# Designing a minibinder for 3-dehydroquinate dehydratase

The target is bacterial 3-dehydroquinate dehydratase.

Target sequence: MPHILILNGPNLNRLGKREPDVYGTDTLTDLEQRLFQFAEGIQTELTFFQSNHEGDLIDALHEAEEQYDGIVLNPGAFSHYSYALRDAVAAISIPVIEVHLSNPHAREEFRHRSVIAPVARGQITGLGFEGYKLAISYFMNTNNK

Starting binder: RRYERAEDFIPEPDEDAGPYRLTIRVEPLPDDGDPDYERMRARIRFRQGGRVEEREVEYYRER

Modelled complex:
Amino acid sequence: MPHILILNGPNLNRLGKREPDVYGTDTLTDLEQRLFQFAEGIQTELTFFQSNHEGDLIDALHEAEEQYDGIVLNPGAFSHYSYALRDAVAAISIPVIEVHLSNPHAREEFRHRSVIAPVARGQITGLGFEGYKLAISYFMNTNNK
Amino acid sequence: RRYERAEDFIPEPDEDAGPYRLTIRVEPLPDDGDPDYERMRARIRFRQGGRVEEREVEYYRER
């Protein structure tokens, strides 16, 4: 059974409670419940980890080495300036898909660049929770051949 | 007759308690011949600080 790691970065623990015009009212628990229903249909094991701390995300990437078949990373604002997180993604052999709930190109100019994207397998933006499902689907299709 | 929904057992993290980790594994169980439902097992493991929760739930879902 494939095992996918879902890493959620800073402020995602407040999802659904802040900026509803940008992210809506769904919480991180709502995401986990939706992805659980998705996992029922495709038979995958999911691990979720959320932290507001850059070092925790780096450590989680290092610890993921040889444990997971794919990583879905929503790095939050770290996407735009964390070279430390970029280096952690580049250093592991497990493919990483970067995900953003909103479309960063439709927001402030500082969000238009991702330093993670060049070292990720791919990027999915602006599709809400569906972006996570699409990333998981990519990994499941790759493992099933 | 009510069938439990395994998603209802997903622990909600404490917003102020720091990082959390949640693992969910879902797999089918041997079919018992019901044409409308299949048997499932969910294993749910959650950690946040000193809070650890582990659950195993067997349930039916619609085909």
């Amino acid at each position: 059974m494939p095992h996918i790691l879902i890493l959620n970065g800073p402020n995602l623990n407040r999802l659904g409670k802040r900026e509803p015009d940008v992210y809506g009212t769904d919480t991180l628990t709502d995401l986990e419940q939706r992805l659980f229903q998705f996992a029922e249909g495709i038979q995958t094991e999911l691990t979720f980890f959320q932290s507001n701390h850059e070092g925790d995300l780096i450590d989680a990437l290092h610890e993921a080495e040889e444990q997971y078949d794919g990583i879905v990373l929503n790095p939050g604002a770290f996407s735009h300036y964390s070279y430390a997180l970029r280096d952690a993604v580049a250093a592991i052999s497990i493919p990483v898909i970067e995900v953003h709930l909103s479309n960063p190109h439709a927001r402030e100019e500082f969000r238009h660049r991702s330093v993670i994207a060049p070292v990720a397998r791919g990027q999915i933006t602006g599709l809400g929770f569906e972006g996570y499902k699409l990333a998981i689907s990519y990994f499941m299709n790759t493992n099933n051949k | 007759r009510r069938y439990e929904r395994a998603e209802d057992f997903i622990p909600e993290p404490d917003e102020d308690a720091g990082p959390y980790r949640l693992t969910i594994r879902v797999e089918p169980l041997p079919d018992d011949g019901d044409p409308d439902y299949e048997r499932m097992r969910a294993r749910i493991r959650f950690r946040q600080g000193g809070r650890v929760e582990e659950r195993e739930v067997e349930y039916y879902r619609e085909r």

Every structure and binding outcome here comes from computation, not measurement.

## The edge strand and the loop leading into it

Candidate 1. In the starting binder, our first baseline, Ala6 touches target Phe36, Arg21 lies against target Thr47 and Phe49, and Leu22 meets target Glu32 and Phe48. Suppose Ala6Glu, Arg21Thr and Leu22Lys were introduced. What would happen to binding?

Prediction: It would probably weaken. Lys22 gains a salt bridge to target Glu32, but Glu6 loses its contact and Thr21 only grazes the target strand. Lost packing may outweigh the new charge pair. The baseline stays, as it does unless a candidate improves on it.

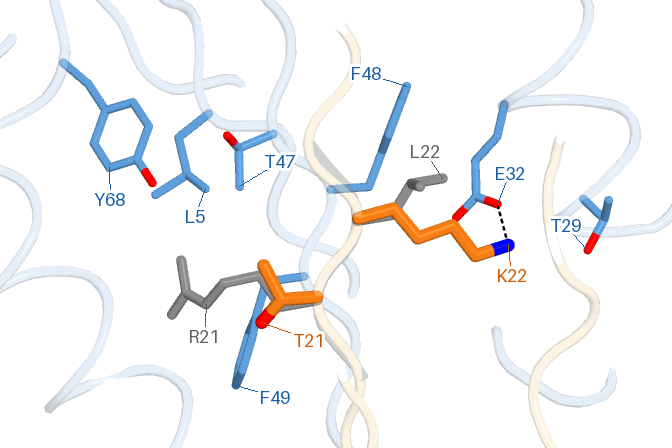
Leu22Lys and Arg21Thr near target Glu32, Thr47 and Phe48, with old side chains gray, new ones orange and target residues blue. The close-ups each come from a single predicted structure, whose polar contacts are dashed; the description keeps to bonds found in a majority of the models.

Candidate 2. Binder Glu7 touches target Gln33, Glu15 forms salt bridges with target Arg14 and Lys17, and Asp16 also pairs with that arginine. Are Glu7Asp, Glu15Asp and Asp16Thr together harmful or helpful?

Prediction: Neither, apparently. Asp7 and Asp15 keep those interactions, while Thr16 has no lasting partner. The salt bridge from position 16 seems dispensable here.

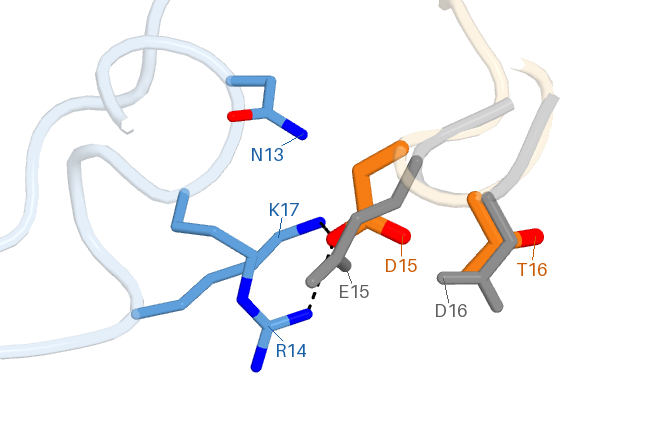
Glu15Asp and Asp16Thr beside target Asn13, Arg14 and Lys17.

Candidate 3. Binder Gly50 sits in a loop without a stable target contact. Would Gly50Asp be preferred over the baseline for engaging the target?

Prediction: No; neither is expected to bind better. The aspartate also stays clear of the target, which probably explains the tie.

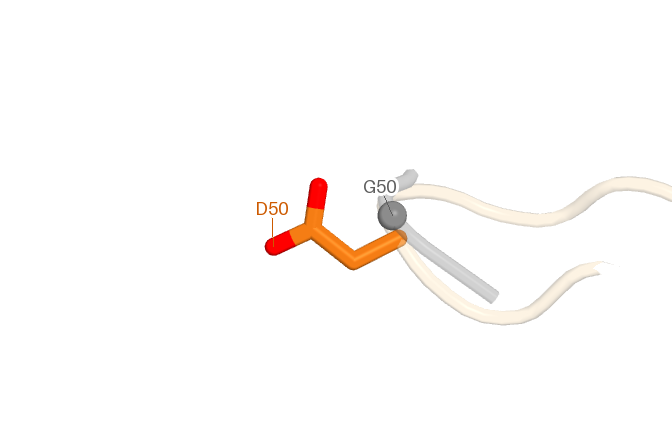
Gly50Asp, with no target residue near enough to draw.

Candidate 4. Binder Ile24, Ala42 and Tyr59, each on a different strand, all touch target Phe36. Ile24 also meets target Phe48, and Tyr59 hydrogen-bonds to target Glu40. How does a variant with Ile24Val, Ala42Pro and Tyr59Arg stack up against the baseline?

Prediction: Far behind it. Val24 and Pro42 still reach target Phe36, but Arg59 leaves that ring and forms a salt bridge with target Glu40. Binder Glu15 also loses target Asn13 and Arg14. Lost aromatic packing and a proline within a strand are both plausible causes, though neither is isolated.

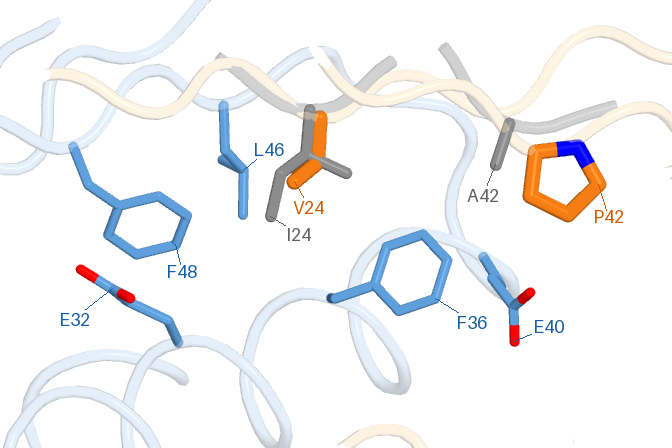
Ile24Val and Ala42Pro near target Phe36, Leu46 and Phe48.

Candidate 5. Binder Pro19, just before the first strand, rests against target Phe49 and Ser51. Does Pro19Asp leave binding unchanged?

Prediction: No, modelled binding goes down. Asp19 hydrogen-bonds to target Ser51, but loses target Phe49 and sits near the negative charge of target Asp56. Binder Glu15 and Asp16 lose contacts too. Repulsion, reduced packing and a more flexible loop could all contribute.

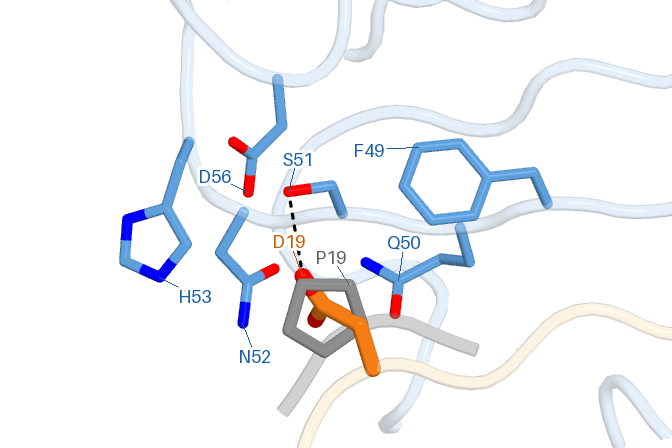
Pro19Asp among target Phe49, Ser51 and Asp56.

Candidate 6. Binder Glu7 meets target Gln33, Glu15 holds the target loop at Asn13, Arg14 and Lys17, and Pro19 touches target Phe49 and Ser51. Is there any binding penalty from Glu7Leu, Glu15Asp and Pro19Leu?

Prediction: Yes, a large one. Leu7 shifts to target Phe36 and Gln37, and Asp15 retains only target Lys17. Leu19 keeps proline's partners, but neighbouring Tyr20 loses its packing and backbone bond with target Gln50. Since Glu15Asp was tolerated earlier, suspicion falls on the leucines; perhaps proline's rigidity helps position the strand.

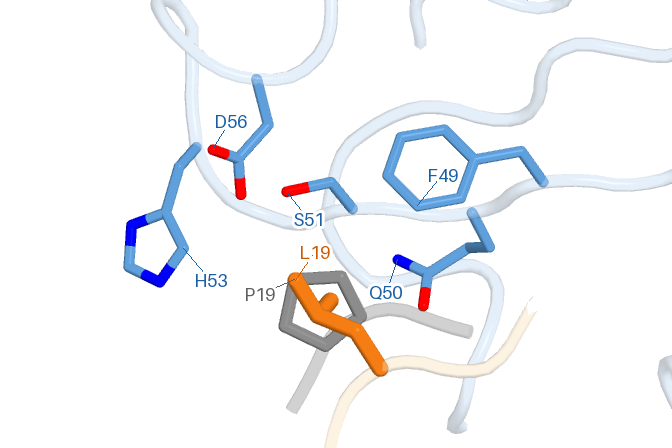
Pro19Leu next to target Phe49, Gln50 and Ser51.

Candidate 7. Binder Glu15 pairs with target Arg14 and Lys17, Thr23 contacts target Glu45 and Thr47, and Arg25 lies against target Met1 and Glu45. Suppose the binder carried Glu15Gln, Thr23Asn and Arg25Tyr. What would happen to binding?

Prediction: Probably little change at all. Gln15 packs against both basic residues and hydrogen-bonds to target Asn13 and Lys17. Asn23 and Tyr25 keep their predecessors' partners. Hydrogen bonding can apparently stand in for charge at position 15.

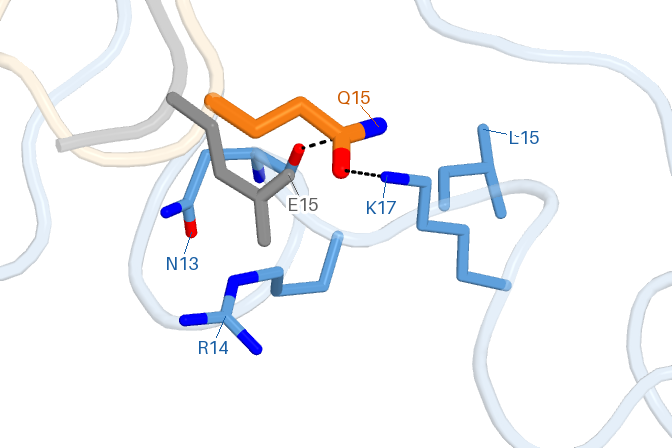
Glu15Gln facing target Asn13, Arg14 and Lys17.

Candidate 8. Binder Ala6 touches target Phe36, and Glu15 engages the target's basic loop. Binder Tyr20 lies against target Leu28, Glu32 and Gln50, hydrogen-bonding to that glutamate. Is the combination of Ala6Met, Glu15Asn and Tyr20Glu harmful or helpful?

Prediction: Very harmful, apparently. The binder can no longer be placed reliably, so there are no contacts to explain the result. Putting an acid in place of a ring beside target Glu32 is one possible cause.

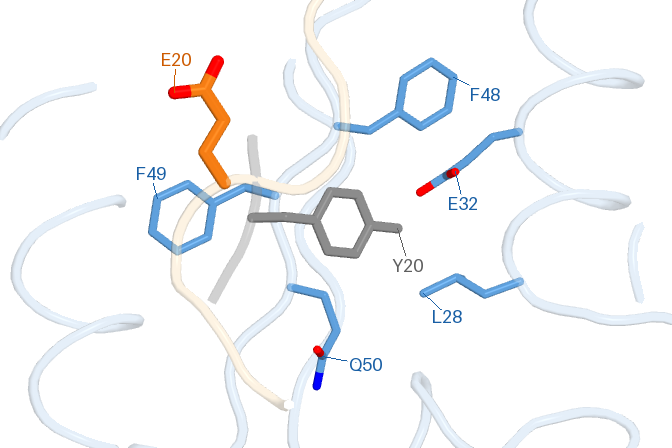
Tyr20Glu with target Leu28, Glu32 and Gln50.

Candidate 9. Binder Tyr20 supplies both that ring and a backbone hydrogen bond to target Gln50. Would Tyr20Ile alone be preferred over the baseline?

Prediction: No, the baseline is expected to bind far better. Ile20 keeps the backbone bond but loses the packing and the hydrogen bond to target Glu32. Binder Glu15 also lets go of target Asn13 and Arg14. Hydrophobicity alone seems insufficient at a site suited to tyrosine's reach and hydroxyl.

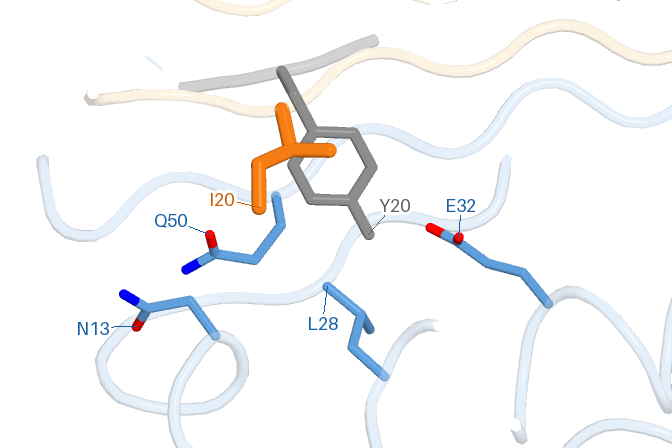
Tyr20Ile near target Leu28, Glu32 and Gln50.

## Around the target helix at Phe36

Candidate 10. Binder Ile10, Ile24 and Val26 all touch target Phe36, and Ile24 makes a backbone hydrogen bond with target Leu46. How does a variant with Ile10Pro, Ile24Pro and Val26Thr compare with the baseline?

Prediction: Behind it. Pro10 leaves target Phe36 and touches target Thr29 and Gln33, while Thr26 keeps valine's contacts. Pro24 still packs but loses the backbone bond. Proline has no amide hydrogen and may disturb strand pairing, though its share of the loss is unknown.

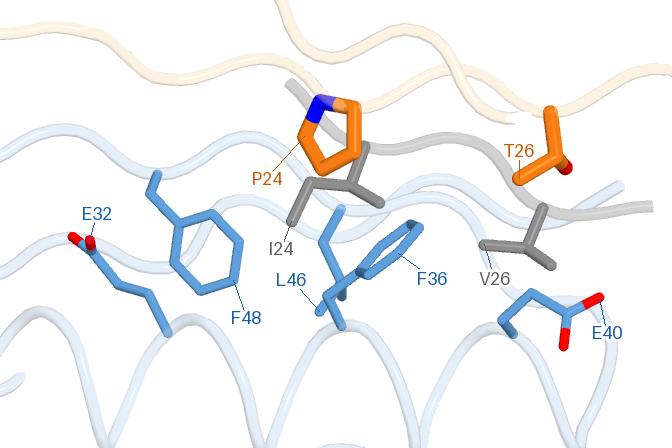
Ile24Pro and Val26Thr beside target Phe36, Glu40, Leu46 and Phe48.

Candidate 11. Binder Ala6 touches target Phe36 from a loop. Does Ala6Pro leave binding unchanged?

Prediction: No, modelled binding goes up, and Ala6Pro joins the baseline. Pro6 keeps the contact, binder Arg5 gains a salt bridge to target Glu40, and the backbone of binder Glu7 bonds to target Gln33. Proline may steady the loop in a useful shape, even though binder Ile10 slips off target Phe36 and binder Pro28 eases away from target Gln43.

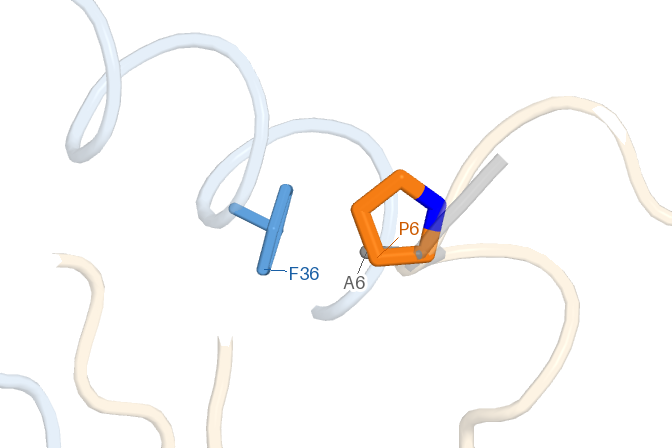
Ala6Pro against target Phe36.

Candidate 12. Binder Glu15 pairs with target Arg14, Leu22 rests on target Glu32 and Phe48, and Tyr59 hydrogen-bonds to target Glu40. Any binding penalty from Glu15Gly, Leu22Gln and Tyr59His?

Prediction: Yes, a penalty. His59 preserves its bond, but Gly15 retains only a backbone bond to target Asn13. Gln22 trades packing for a hydrogen bond to target Glu32, and binder Arg5 loses its salt bridge. Both polar replacements of Leu22 have fared worse, but neither came alone.

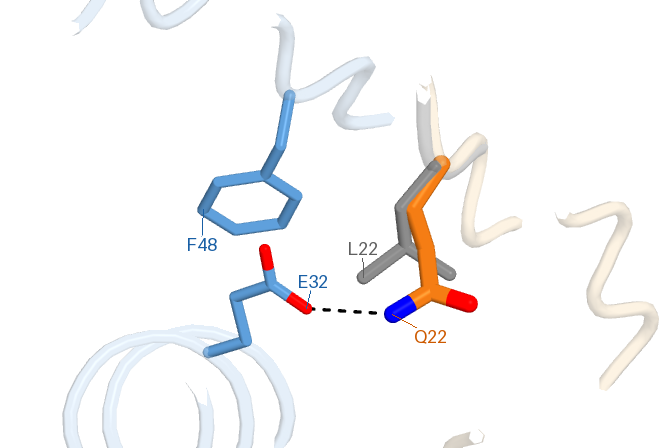
Leu22Gln near target Glu32 and Phe48.

Candidate 13. Binder Val26 touches target Phe36 and Glu40, Pro28 brushes target Gln43, and Arg61 lies against target Glu40 and bonds to its backbone. Suppose Val26Ile, Pro28Arg and Arg61Leu were introduced. What would happen to binding?

Prediction: It would likely improve, and all three enter the baseline. Ile26 additionally reaches target Ala39, Arg28 makes only glancing contact, and Leu61 rests on target Glu40 without the hydrogen bond. Binder Ile10 regains target Phe36. Fuller packing along the helix may be responsible, but no single replacement can be credited.

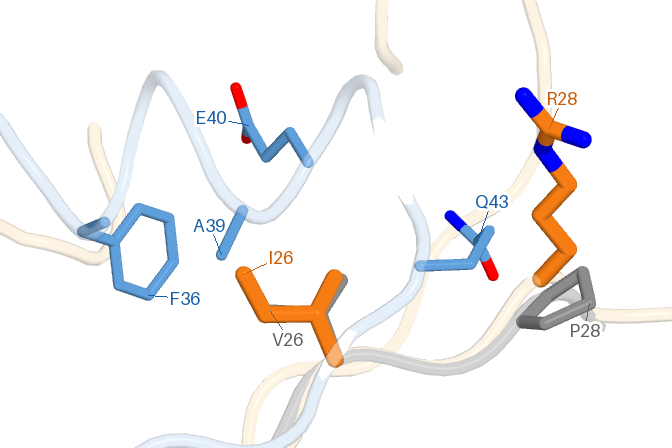
Val26Ile and Pro28Arg by target Phe36, Ala39, Glu40 and Gln43.

## The binder's long loop and its neighbours

Candidate 14. Binder Glu15 forms salt bridges with target Arg14 and Lys17, and its backbone bonds to target Asn13. Is Glu15Pro harmful or helpful?

Prediction: Harmful, apparently. Only the backbone bond survives. Given that aspartate and glutamine could be tolerated, the cost probably lies in losing a polar side chain that engages these basic residues.

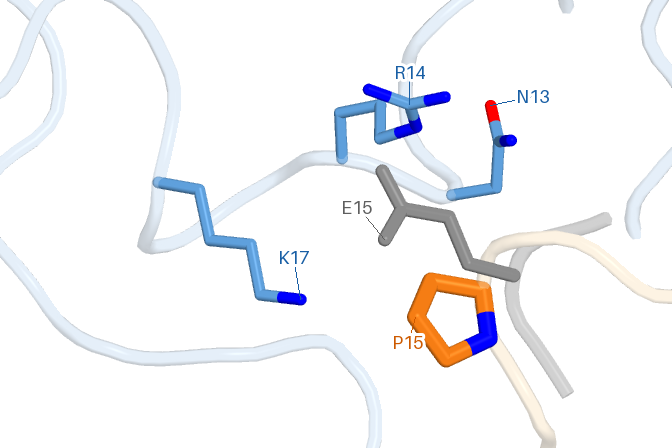
Glu15Pro beside target Asn13, Arg14 and Lys17.

Candidate 15. Binder Glu7 now contacts target Gln33, Phe36 and Gln37, Ile10 spans target Glu32, Gln33 and Phe36, and Glu15 holds the target's basic loop. Would a variant with Glu7Ser, Ile10Val and Glu15Pro be preferred over the baseline?

Prediction: No, the baseline is expected to bind better. Ser7 keeps only target Gln33, Val10 only target Phe36, and Pro15 again lacks the salt bridges. Glu15Pro could explain the decline by itself, so the cost of the thinner helix contacts is unclear.

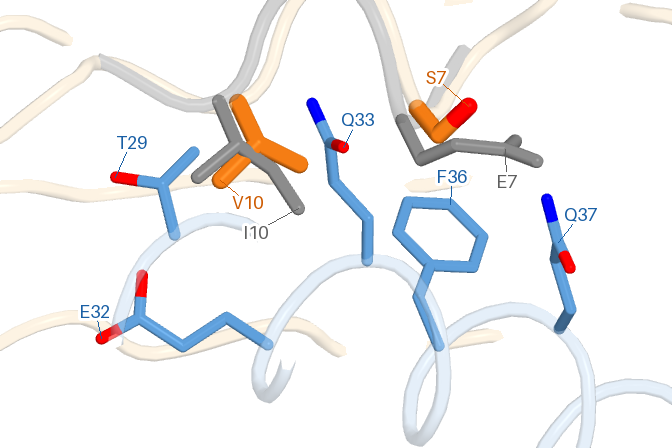
Glu7Ser and Ile10Val along target Glu32, Gln33, Phe36 and Gln37.

Candidate 16. Binder Glu7 and Ile10 lie along the target helix, with Glu7 near the like charge of target Glu40. Binder Val57 has no lasting target contact. How does a variant with Glu7Ser, Ile10Val and Val57Leu stack up against the baseline?

Prediction: Behind it. Ser7 removes the like-charge pairing and keeps most contacts, but loses the backbone bond to target Gln33. Val10 loses target Glu32, Leu57 stays off the interface, and binder Arg5 loses its salt bridge. These losses may outweigh any relief from repulsion.

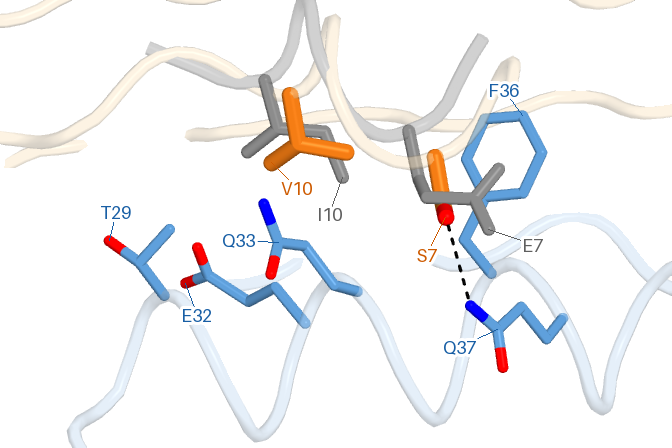
Glu7Ser and Ile10Val near target Thr29, Glu32, Gln33, Phe36 and Gln37.

Candidate 17. Binder Ile10 covers target Glu32, Gln33 and Phe36, whereas binder Arg39 and Glu62 sit in strands without stable target contacts. Do Ile10Val, Arg39Pro and Glu62Pro leave binding unchanged?

Prediction: No, computed binding goes down. Val10 reaches only target Phe36, and neither proline engages the target. The shorter side chain may be costly, but the prolines could also strain the binder's sheet.

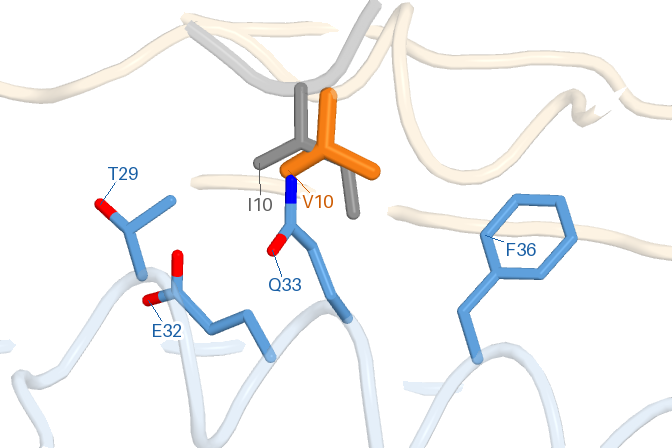
Ile10Val opposite target Glu32, Gln33 and Phe36.

Candidate 18. Binder Glu15 pairs with target Arg14 and Lys17, Ile26 touches target Phe36, Ala39 and Glu40, and Val52 lies off the interface. Is there a binding penalty from Glu15Pro, Ile26Val and Val52Glu?

Prediction: Yes, there is. Pro15 loses the salt bridges, Val26 no longer reaches target Ala39, and Glu52 finds no target partner. Because Glu15Pro is unfavourable alone, this says little about position 26.

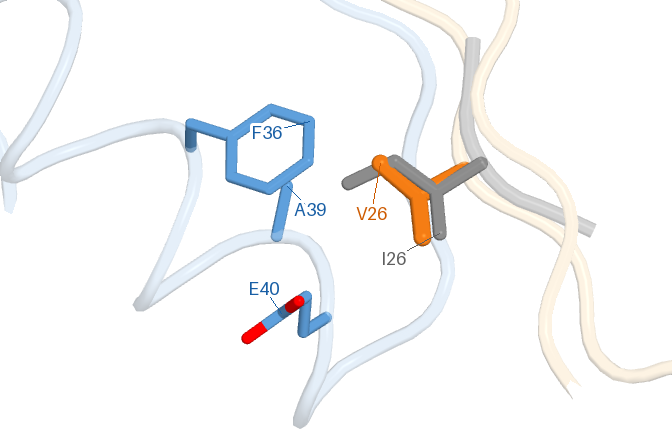
Ile26Val beside target Phe36, Ala39 and Glu40.

Candidate 19. Binder Glu7, Ile10 and Ile26 surround target Phe36, together reaching along the helix from Glu32 to Glu40. Suppose Glu7Ser, Ile10Met and Ile26Val were introduced. What would happen to binding?

Prediction: It would probably weaken. Met10 and Val26 keep their predecessors' partners, including target Ala39 this time, while Ser7 merely skims target Gln33. The contacts point toward position 7, although that replacement is not tested alone.

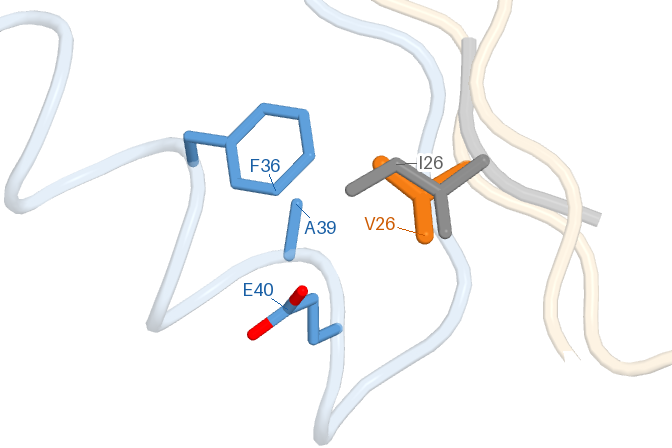
Ile26Val with target Phe36, Ala39 and Glu40.

## What this target wants from a binder

The best design by predicted binding is candidate 13, which carries Ala6Pro, Val26Ile, Pro28Arg and Arg61Leu relative to the start.

Final binder: RRYERPEDFIPEPDEDAGPYRLTIRIERLPDDGDPDYERMRARIRFRQGGRVEEREVEYYLER

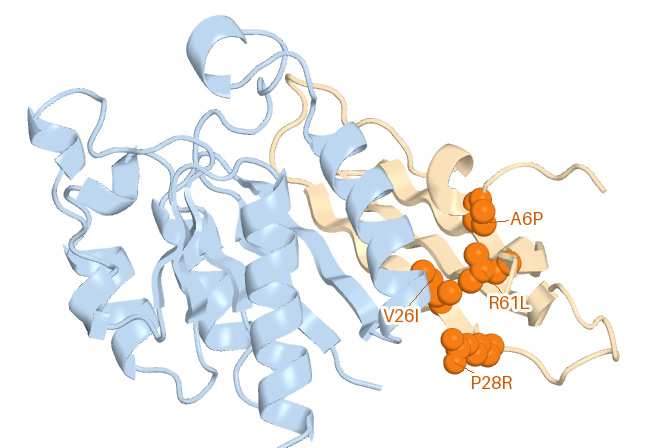
The final complex, with the target pale blue, the binder pale orange and the side chains of Ala6Pro, Val26Ile, Pro28Arg and Arg61Leu as orange spheres.

The predictions favour a binder strand whose Tyr20, Leu22 and Ile24 pair backbone to backbone with target Gln50, Phe48 and Leu46. The clearest side-chain preference is tyrosine at position 20, reaching target Leu28 and Glu32, with proline favoured just before it.

They also favour nonpolar cover around target Phe36, supplied by binder Pro6, Ile10, Ile24, Ile26 and Ala42, although only Pro6 shows a benefit in isolation. Nearby, binder Glu7 bonds to target Gln33 and Gln37, and binder Arg5 and Tyr59 engage target Glu40. Binder position 15 appears to need a polar side chain, not necessarily charged, that reaches target Arg14 and Lys17.

The predictions argue against giving up that side chain, removing the ring at position 20, or placing an acid near target Asp56. With less certainty, they discourage trimming binder positions 7 and 10 to serine and valine, and putting new prolines within the strands. Proline's value depends on its site: it is favoured at loop position 6, where it preserves packing, and disfavoured at loop position 15, where it removes polar contacts.